Client: What surface of the target does the binder cover?

Consultant: A patch of β-strands and adjoining loops on a DUF3168 domain-containing protein, where aromatic and aliphatic side chains lie among polar groups and lysines. The structures and binding effects I describe are inferred by computation, not observed.

Client: The target sequence is: MAEPEKLTIQDAENAQKGILALALAYPDYPKLFKADNTTIRWNSIKADRSIGLFPIQGAVYLKKYVSGSYVAQMPFQILYKCSPTTNRASIEAQEMLNNLAAWMEESGIEFKDPHLTLQSITRTSPVYGGEQDEKTVVYAINIQLKYFYKK

The starting design, a 65-residue minibinder, is: SKRERALARARAVVARAEREAGTVEEYIDMLDDFLVKIISEDEIEFDIARDFLNEQMKERLREAQ

The predicted pose of the binder on its target:
Amino acid sequence: MAEPEKLTIQDAENAQKGILALALAYPDYPKLFKADNTTIRWNSIKADRSIGLFPIQGAVYLKKYVSGSYVAQMPFQILYKCSPTTNRASIEAQEMLNNLAAWMEESGIEFKDPHLTLQSITRTSPVYGGEQDEKTVVYAINIQLKYFYKK
Amino acid sequence: SKRERALARARAVVARAEREAGTVEEYIDMLDDFLVKIISEDEIEFDIARDFLNEQMKERLREAQ
């Protein structure tokens, strides 16, 4: 087992709640996209137009200190499922992901646990395309959340 | 420079902790509290201070042995 037995599971739950709340609060979604719990989900995504937020692989601990404090991460991706019919609509969908990610980077989260302090939220990829069927495209962007645990 | 600023600030908190901490635990806690303070200010300065302060903590723990 590569990680300590401490509050790592609780850290992830605090982080995912904060990230989901940020996505729900983003003010600049396209006019016809309703940002609510039916269209924005953690660790799942709908069959139609929606956003999914998914944790992705990566080391949990980036640096441990002799005090028992550490810097850790929770990397995740944002998937946007949509059906663009023009090149303009496709570009606008990708721009939405970039703008959402930038807004998350600027806004940050607060943790419920007073031992945890946000260091940064940072894009770690450009927007890229996922698998498509005849009428559906999924765009993705990867993001790293970094935080400090003070023992 | 960011490096010079980060190290000057880190040395100041070490000097304060050396004067004021009565135990190794208090010394370490004062240094970690400083790191909590600066983590939201600048990531590069945090990283520099973190590495310096971690070495100071190691040295203090060795002395307590």
């Amino acid at each position: 087992m590569a990680e300590p037995e401490k509050l790592t599971i609780q850290d992830a739950e605090n982080a995912q709640k904060g990230i989901l709340a940020l996505a729900l609060a983003y003010p600049d979604y396209p006019k016809l996209f309703k940002a609510d719990n039916t269209t924005i989900r953690w660790n799942s995504i709908k069959a139609d137009r929606s956003i999914g937020l998914f944790p992705i692989q990566g080391a949990v601990y980036l640096k441990k200190y002799v005090s028992g404090s550490y810097v850790a991460q929770m990397p995740f991706q944002i998937l946007y499922k949509c059906s663009p019919t023009t090149n303009r609509a496709s570009i606008e969908a990708q721009e939405m992901l970039n703008n959402l990610a930038a807004w998350m980077e600027e806004s940050g989260i607060e943790f419920k646990d007073p031992h945890l302090t946000l260091q940064s939220i940072t894009r770690t990829s450009p927007v890229y395309g996922g698998e498509q069927d005849e009428k559906t495209v999924v765009y993705a962007i990867n993001i790293q959340l970094k935080y400090f645990y003070k023992k | 420079s960011k490096r010079e600023r980060a190290l000057a600030r880190a040395r100041a908190v070490v000097a304060r902790a050396e004067r004021e901490a009565g135990t190794v635990e208090e010394y370490i806690d004062m240094l970690d509290d400083f790191l909590v303070k600066i983590i939201s200010e600048d990531e590069i300065e945090f990283d520099i201070a973190r590495d310096f302060l971690n070495e100071q903590m190691k040295e203090r723990l060795r002395e307590a042995q």

How do they fit together?

Consultant: The binder's second helix lies against target Ser67, Ser69, Phe148 and Lys150. Its third helix covers target Tyr65, Val66 and Val71 and forms salt bridges with Lys63 and Lys146. The loop between them reaches target Thr117 and Gln119. Each variant is compared with the working design, the best so far, which is initially this one.

Client: How would D33G with D51N change the binder's engagement with the target?

Consultant: Predicted engagement is about the same, so the working design stays. Asp33 in the second helix and Asp51 in the third form salt bridges with target Lys150 and Lys63. Neither replacement keeps a lasting contact, and the binder adopts a different pose, which may make up for the lost bridges.

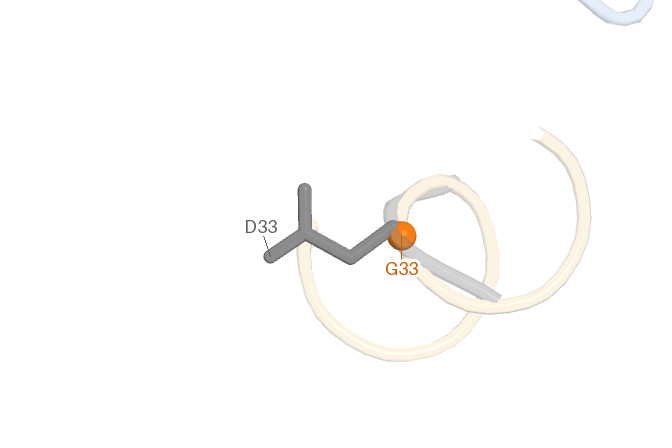
D33G, with the old binder laid onto the new pose and no target residue near enough to draw; close-ups show old side chains gray, new ones orange and target residues blue. The close-ups each come from a single predicted structure, whose polar contacts are dashed; the text follows the consensus of the predictions, so the two can differ.

Client: Does D29N with R60W render the binder less effective at binding?

Consultant: Yes, it is predicted to be less effective. Asp29, in the second helix, pairs with target Lys150, while Arg60, in the third, has no persistent partner. The variant has no reliable placement. Losing the charge is a plausible cause, but the tryptophan could also contribute.

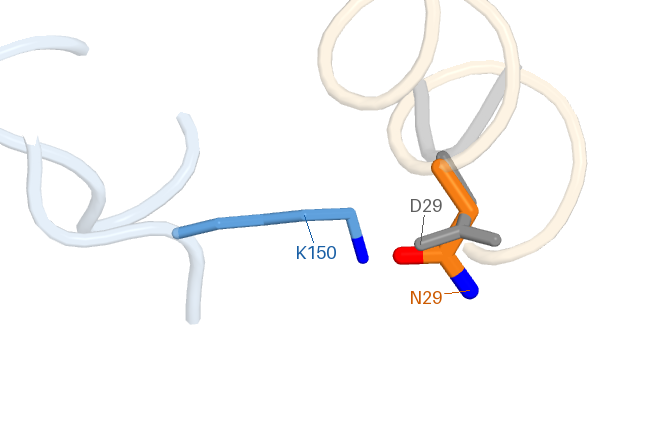
D29N beside target Lys150.

Client: How is the thermodynamic favourability of binding affected by D32N with R50N?

Consultant: It is predicted to go down. Asp32, in the second helix, hydrogen-bonds to target Ser67 and Ser69 and rests against Lys150. Arg50, in the third, lies against target Tyr65 and hydrogen-bonds to it. With two asparagines the pose becomes uncertain, and I cannot divide the blame.

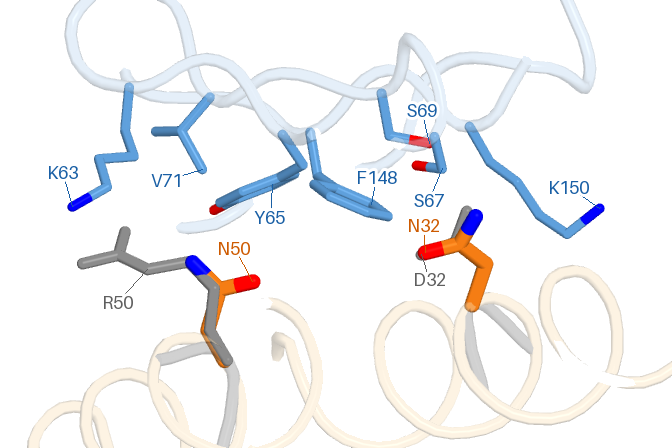
D32N and R50N laid onto the earlier pose, near target Tyr65, Ser67, Ser69 and Lys150.

Client: How would N54I with K58V change engagement?

Consultant: It is expected to stay about level, and neither mutation is kept. In the third helix, Asn54 touches target Tyr65 and hydrogen-bonds to the backbone of Val66, which Lys58 also contacts. The variant docks differently, with Ile54 against target Ser67 and Lys150, and Val58 against Phe148 and Lys150. Greasier side chains seem to trade one arrangement for another.

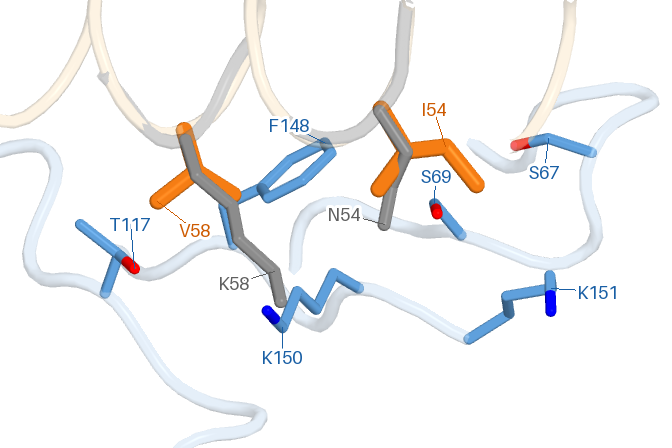
N54I and K58V, with the old binder laid onto the new pose, near target Ser67, Phe148 and Lys150.

Client: Does F34Y make the binder less effective?

Consultant: No, it is predicted to be about equally effective, so Phe34 stays. Neither ring at this second-helix position holds a contact with the target, so the added hydroxyl apparently has nothing there to engage.

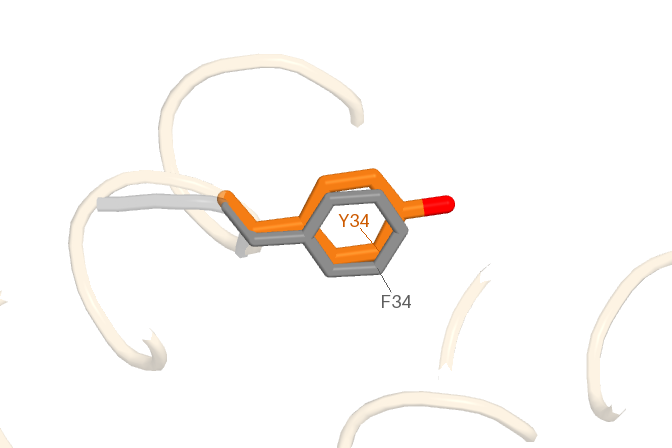
F34Y, with no target residue near enough to draw.

Client: How is the favourability of binding affected by R50W?

Consultant: It goes down in the prediction. Arg50's hydrogen bond and packing with target Tyr65 give way to an unsettled pose. Tryptophan might look like a good partner for tyrosine, but its rigid bulk may not fit where a flexible arginine does.

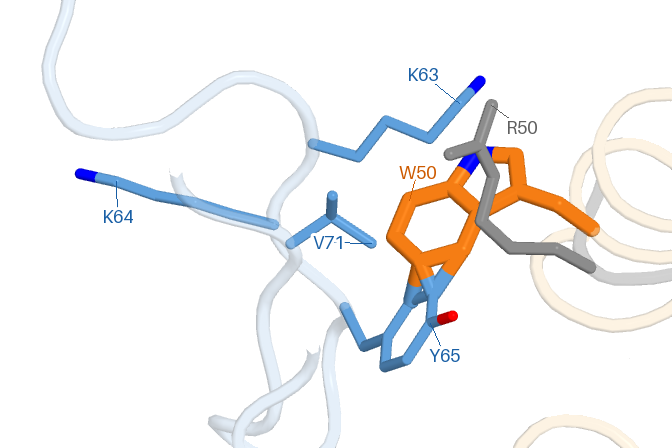
R50W near target Lys63, Lys64, Tyr65 and Val71.

Client: How would D33L change engagement?

Consultant: It weakens modelled engagement. Leucine cannot reproduce Asp33's salt bridge to target Lys150, and no dependable pose emerges. Glycine here was tolerated alongside D51N in another pose, so the trouble may include leucine's hydrophobic bulk as well as the missing charge.

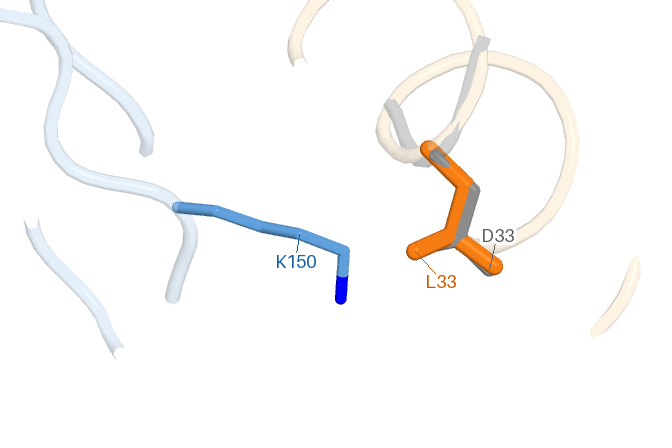
D33L laid onto the earlier pose, beside target Lys150.

Client: Does D29Y leave the binder less effective?

Consultant: Yes, less effective by prediction. The salt bridge to target Lys150 is removed and the binder's placement becomes unclear. Both neutral replacements of Asp29 have now come with a setback, this one unaccompanied, which suggests that the negative charge matters.

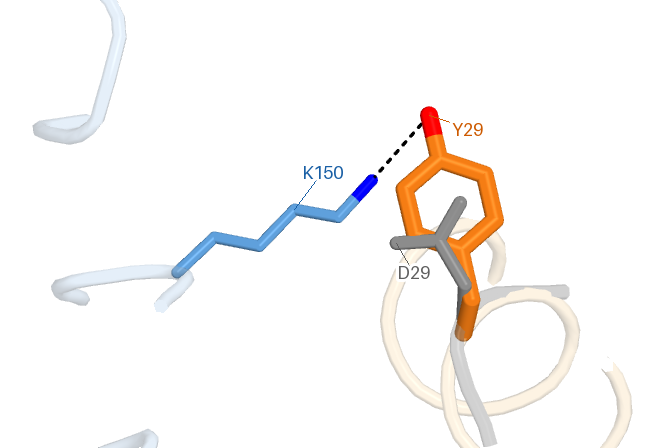
D29Y beside target Lys150.

Client: What happens to the favourability of binding with F46L and R50G?

Consultant: It is predicted to rise sharply, and this becomes the working design. In the third helix, Phe46 lies against target Val71, Gln119 and Phe148, whereas Leu46 only grazes Tyr65 and Gln119. Gly50 gives up arginine's hydrogen bond and just brushes Tyr65. Binder Leu35 now reaches Tyr65, while Glu43 stops resting on Gln119.

The contacts alone hardly explain so large a gain. Smaller side chains may relieve crowding around target Tyr65, though neither mutation can take the credit alone.

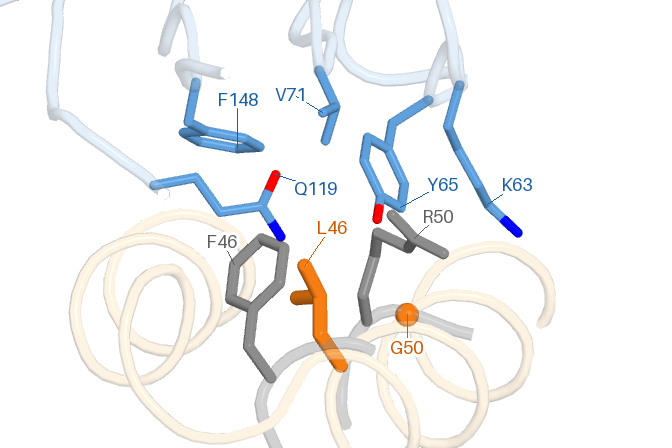
F46L and R50G among target Tyr65, Val71, Gln119 and Phe148.

Client: How would L35A with E43I change engagement?

Consultant: It greatly weakens predicted engagement. Leu35, in the second helix, touches target Tyr65 and Phe148, and Glu43, in the third, pairs with Lys146. The variant shortens a hydrophobic side chain and removes a charge at once. Either could explain why it finds no convincing pose.

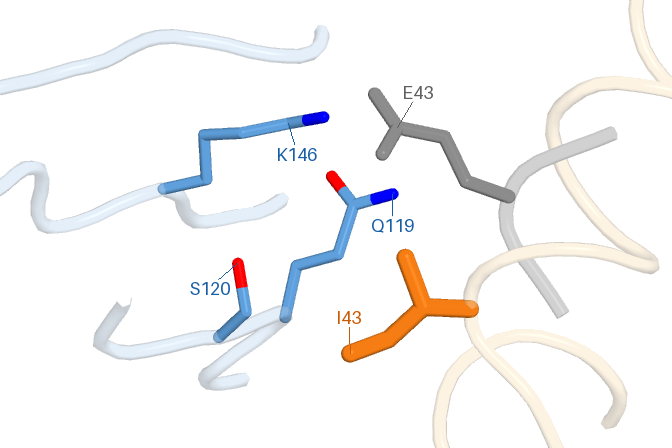
E43I near target Gln119, Ser120 and Lys146.

Client: Does I39P with L46F render the binder less effective?

Consultant: Yes, it is expected to be far less effective. Ile39, in the loop, contacts target Thr117, Gln119 and Phe148, while proline holds none of them. Phe46 recovers its contacts with target Val71, Gln119 and Phe148, and binder Glu43 gains a hydrogen bond to Ser120, but Leu35 leaves Tyr65. Proline's restricted backbone may distort the loop, although the mutations are not separated here.

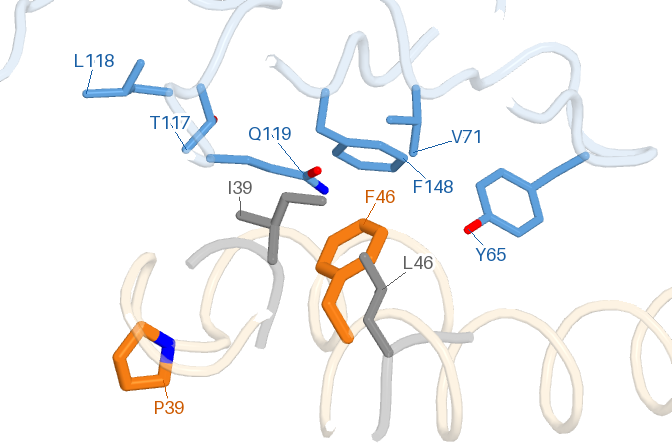
L46F and I39P near target Val71, Thr117, Gln119 and Phe148.

Client: How do D29E and K58Y affect the favourability of binding?

Consultant: Computed favourability goes down. Glu29 preserves the salt bridge to target Lys150, while Tyr58 only skims Val66, which lysine lay against. Binder Met57 gains a contact with target Ser67. The longer acid or the poorer fit at Val66 could be responsible, so keeping a salt bridge is no guarantee.

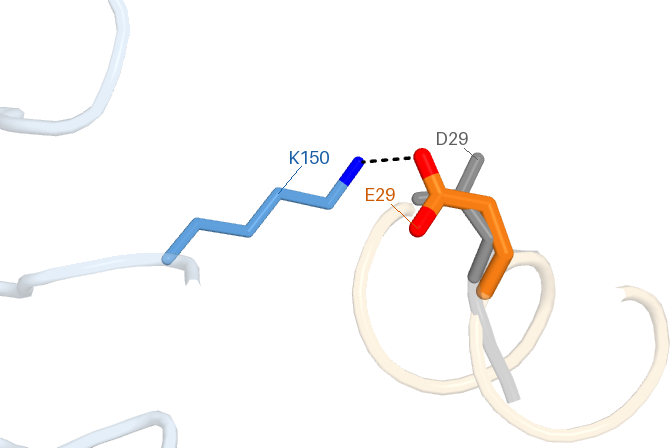
D29E beside target Lys150.

Client: How would V36I with K58L change engagement?

Consultant: It is predicted to weaken it greatly. Ile36, in the second helix, touches target Phe148 and Lys150 as valine did, and Leu58 still meets Val66. Binder Met57 gains target Ser67, while Asp32 stops resting against Lys150. These modest shifts do not explain the size of the loss.

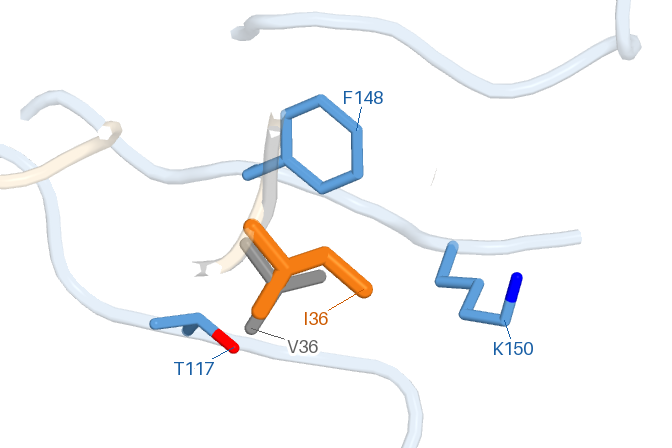
V36I near target Thr117, Phe148 and Lys150.

Client: Does D32T with I39M make the binder less effective?

Consultant: Yes, far less effective in the prediction, with no trustworthy pose. Threonine is shorter than Asp32 and uncharged, so it may fail to bridge target Ser67 and Ser69. Methionine puts a longer, more flexible chain where Ile39 meets target Thr117, Gln119 and Phe148. Either could be costly.

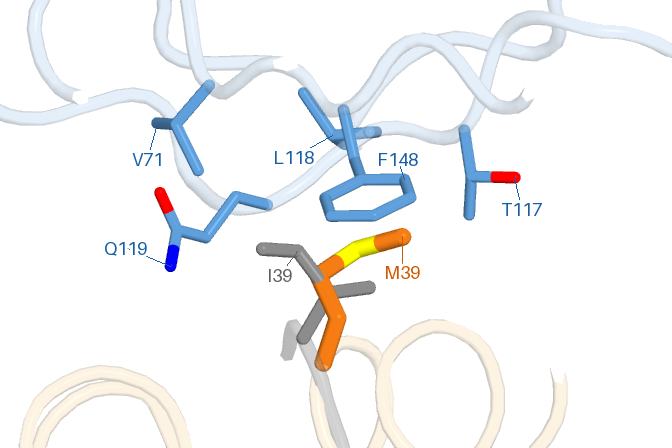
I39M near target Val71, Thr117, Gln119 and Phe148.

Client: How is the favourability of binding affected by L35S?

Consultant: It is predicted to fall steeply. Leu35 touches the rings of target Tyr65 and Phe148, and with a small, polar serine the binder has no well-defined position. This single mutation, in line with the earlier alanine variant, suggests that the site needs a substantial hydrophobic side chain.

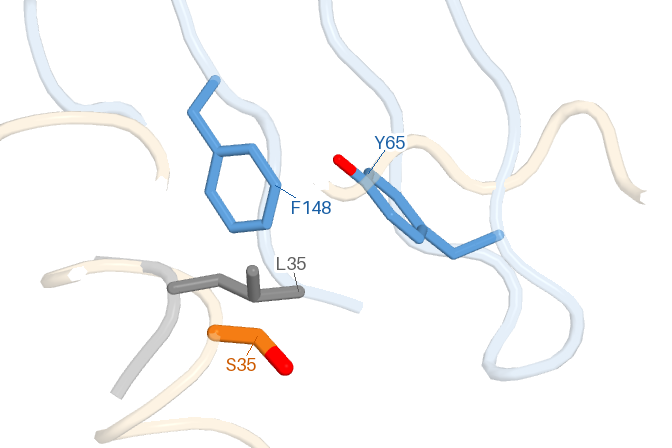
L35S laid onto the earlier pose, near target Tyr65 and Phe148.

Client: How would D29R with D33S change engagement?

Consultant: Modelled engagement is much weaker. Both salt bridges to target Lys150 vanish, and neither new residue finds a stable partner. Binder Asp32 also shifts its packing from Lys150 to Ser67. New contacts, from binder Glu43 to target Gln119 and from Asn54 to the Lys64 backbone, do not compensate. Removing two acids and adding a positive charge probably makes this face a poor match for the lysine.

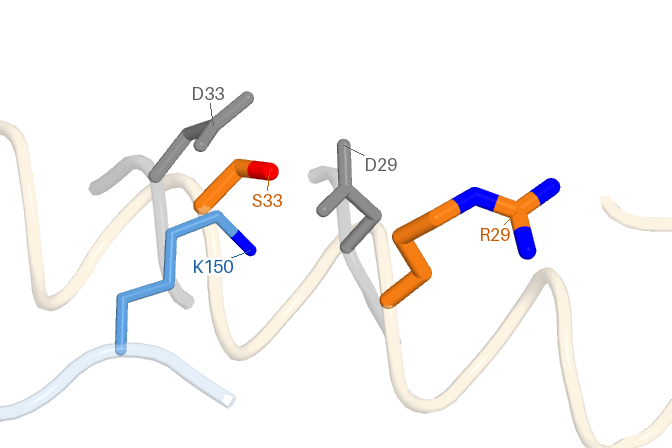
D33S and D29R near target Lys150.

Client: Does N54D render the binder less effective?

Consultant: No, it is predicted to be more effective, and it joins the working design. Like asparagine, Asp54 rests against target Tyr65 and hydrogen-bonds to the Val66 backbone. With the contacts unchanged, the gain may come from charge. A carboxylate can accept a strong hydrogen bond, and target Lys63 and Lys64 are nearby, though no new salt bridge appears.

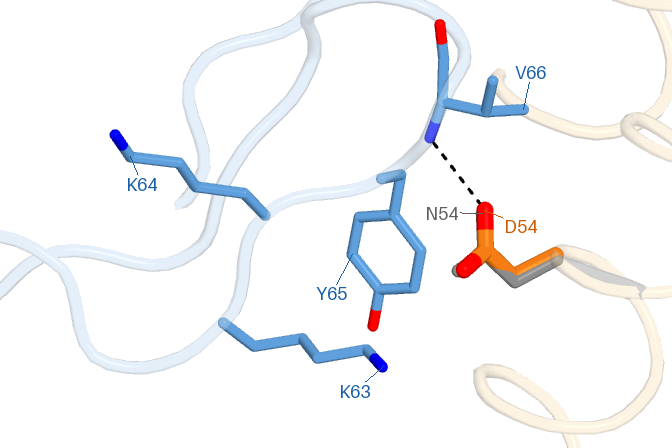
N54D near target Lys63, Lys64, Tyr65 and Val66.

Client: What do I39A and L46F do to the favourability of binding?

Consultant: It is predicted to go up, and both are carried forward. Ile39 touches target Thr117, Gln119 and Phe148, and its backbone hydrogen-bonds to Gln119, whereas alanine keeps only Thr117. Phe46 sits against target Val71 and Phe148, replacing leucine's glancing contacts. Binder Glu43 gains a hydrogen bond to target Ser120, while Leu35 and Met57 leave Tyr65.

Alanine may make room for the ring without constraining the loop as proline would. That fits the earlier loss with I39P and L46F, although that variant also lacked Asp54.

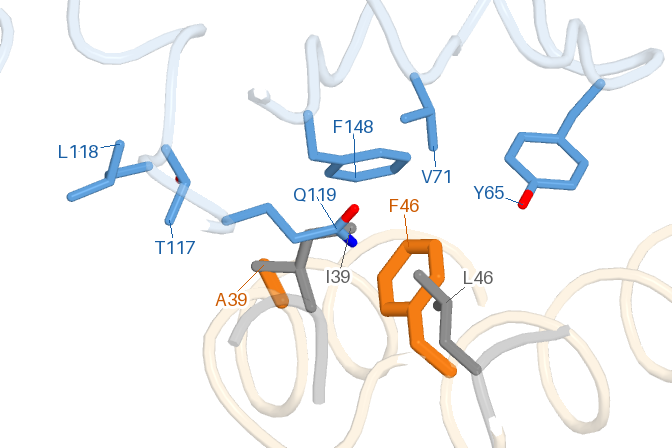
I39A and L46F near target Val71, Thr117, Gln119 and Phe148.

Client: How would D47W change engagement?

Consultant: It greatly weakens predicted engagement. Asp47, in the third helix, makes only faint contact with target Lys63, yet tryptophan leaves the pose unresolved. Lost attraction to the lysine or added bulk could be the cause. A lightly touching position is not necessarily free space.

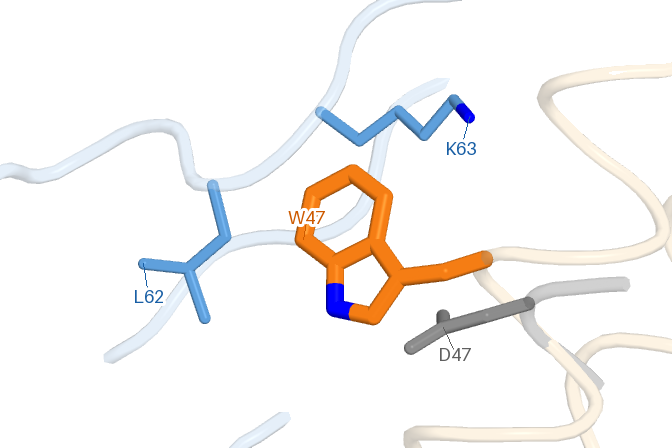
D47W near target Leu62 and Lys63.

Client: Which design is best overall?

Consultant: The one carrying I39A, R50G and N54D, with Phe46 restored. It has a confidently modelled interface and is predicted to bind far better than the start. Its sequence is: SKRERALARARAVVARAEREAGTVEEYIDMLDDFLVKIASEDEIEFDIAGDFLDEQMKERLREAQ

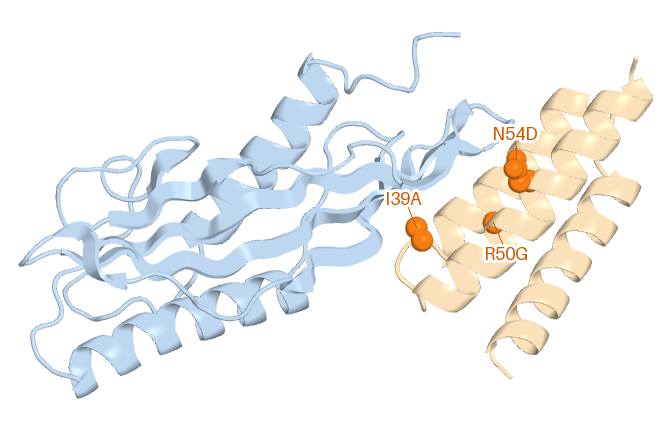
The final complex, with the target pale blue, the binder pale orange and side chains that differ from the start as orange spheres.

Client: What does this target want from a binder?

Consultant: The predictions favour a hydrophobic centre bordered by acids. Binder Leu35, Val36 and Phe46 cover target Phe148 and Val71, with the clearest evidence for leucine at 35. Small residues at 39 and 50 accompany the best result, though neither was changed alone. Binder Met57, Lys58 and Leu61 cover target Val66.

Around that centre, they favour binder Asp29 and Asp33 facing target Lys150, Asp32 at Ser67 and Ser69, and Asp54 at the Val66 backbone. Binder Glu43 and Asp51 pair with target Lys146 and Lys63, though their separate contributions are untested.

They argue against stripping acids from around target Lys150, shrinking binder Leu35, putting tryptophan at 47 or 50 and, less certainly, placing proline at 39. On this surface, matching charge and leaving enough room appear to matter more than adding bulk.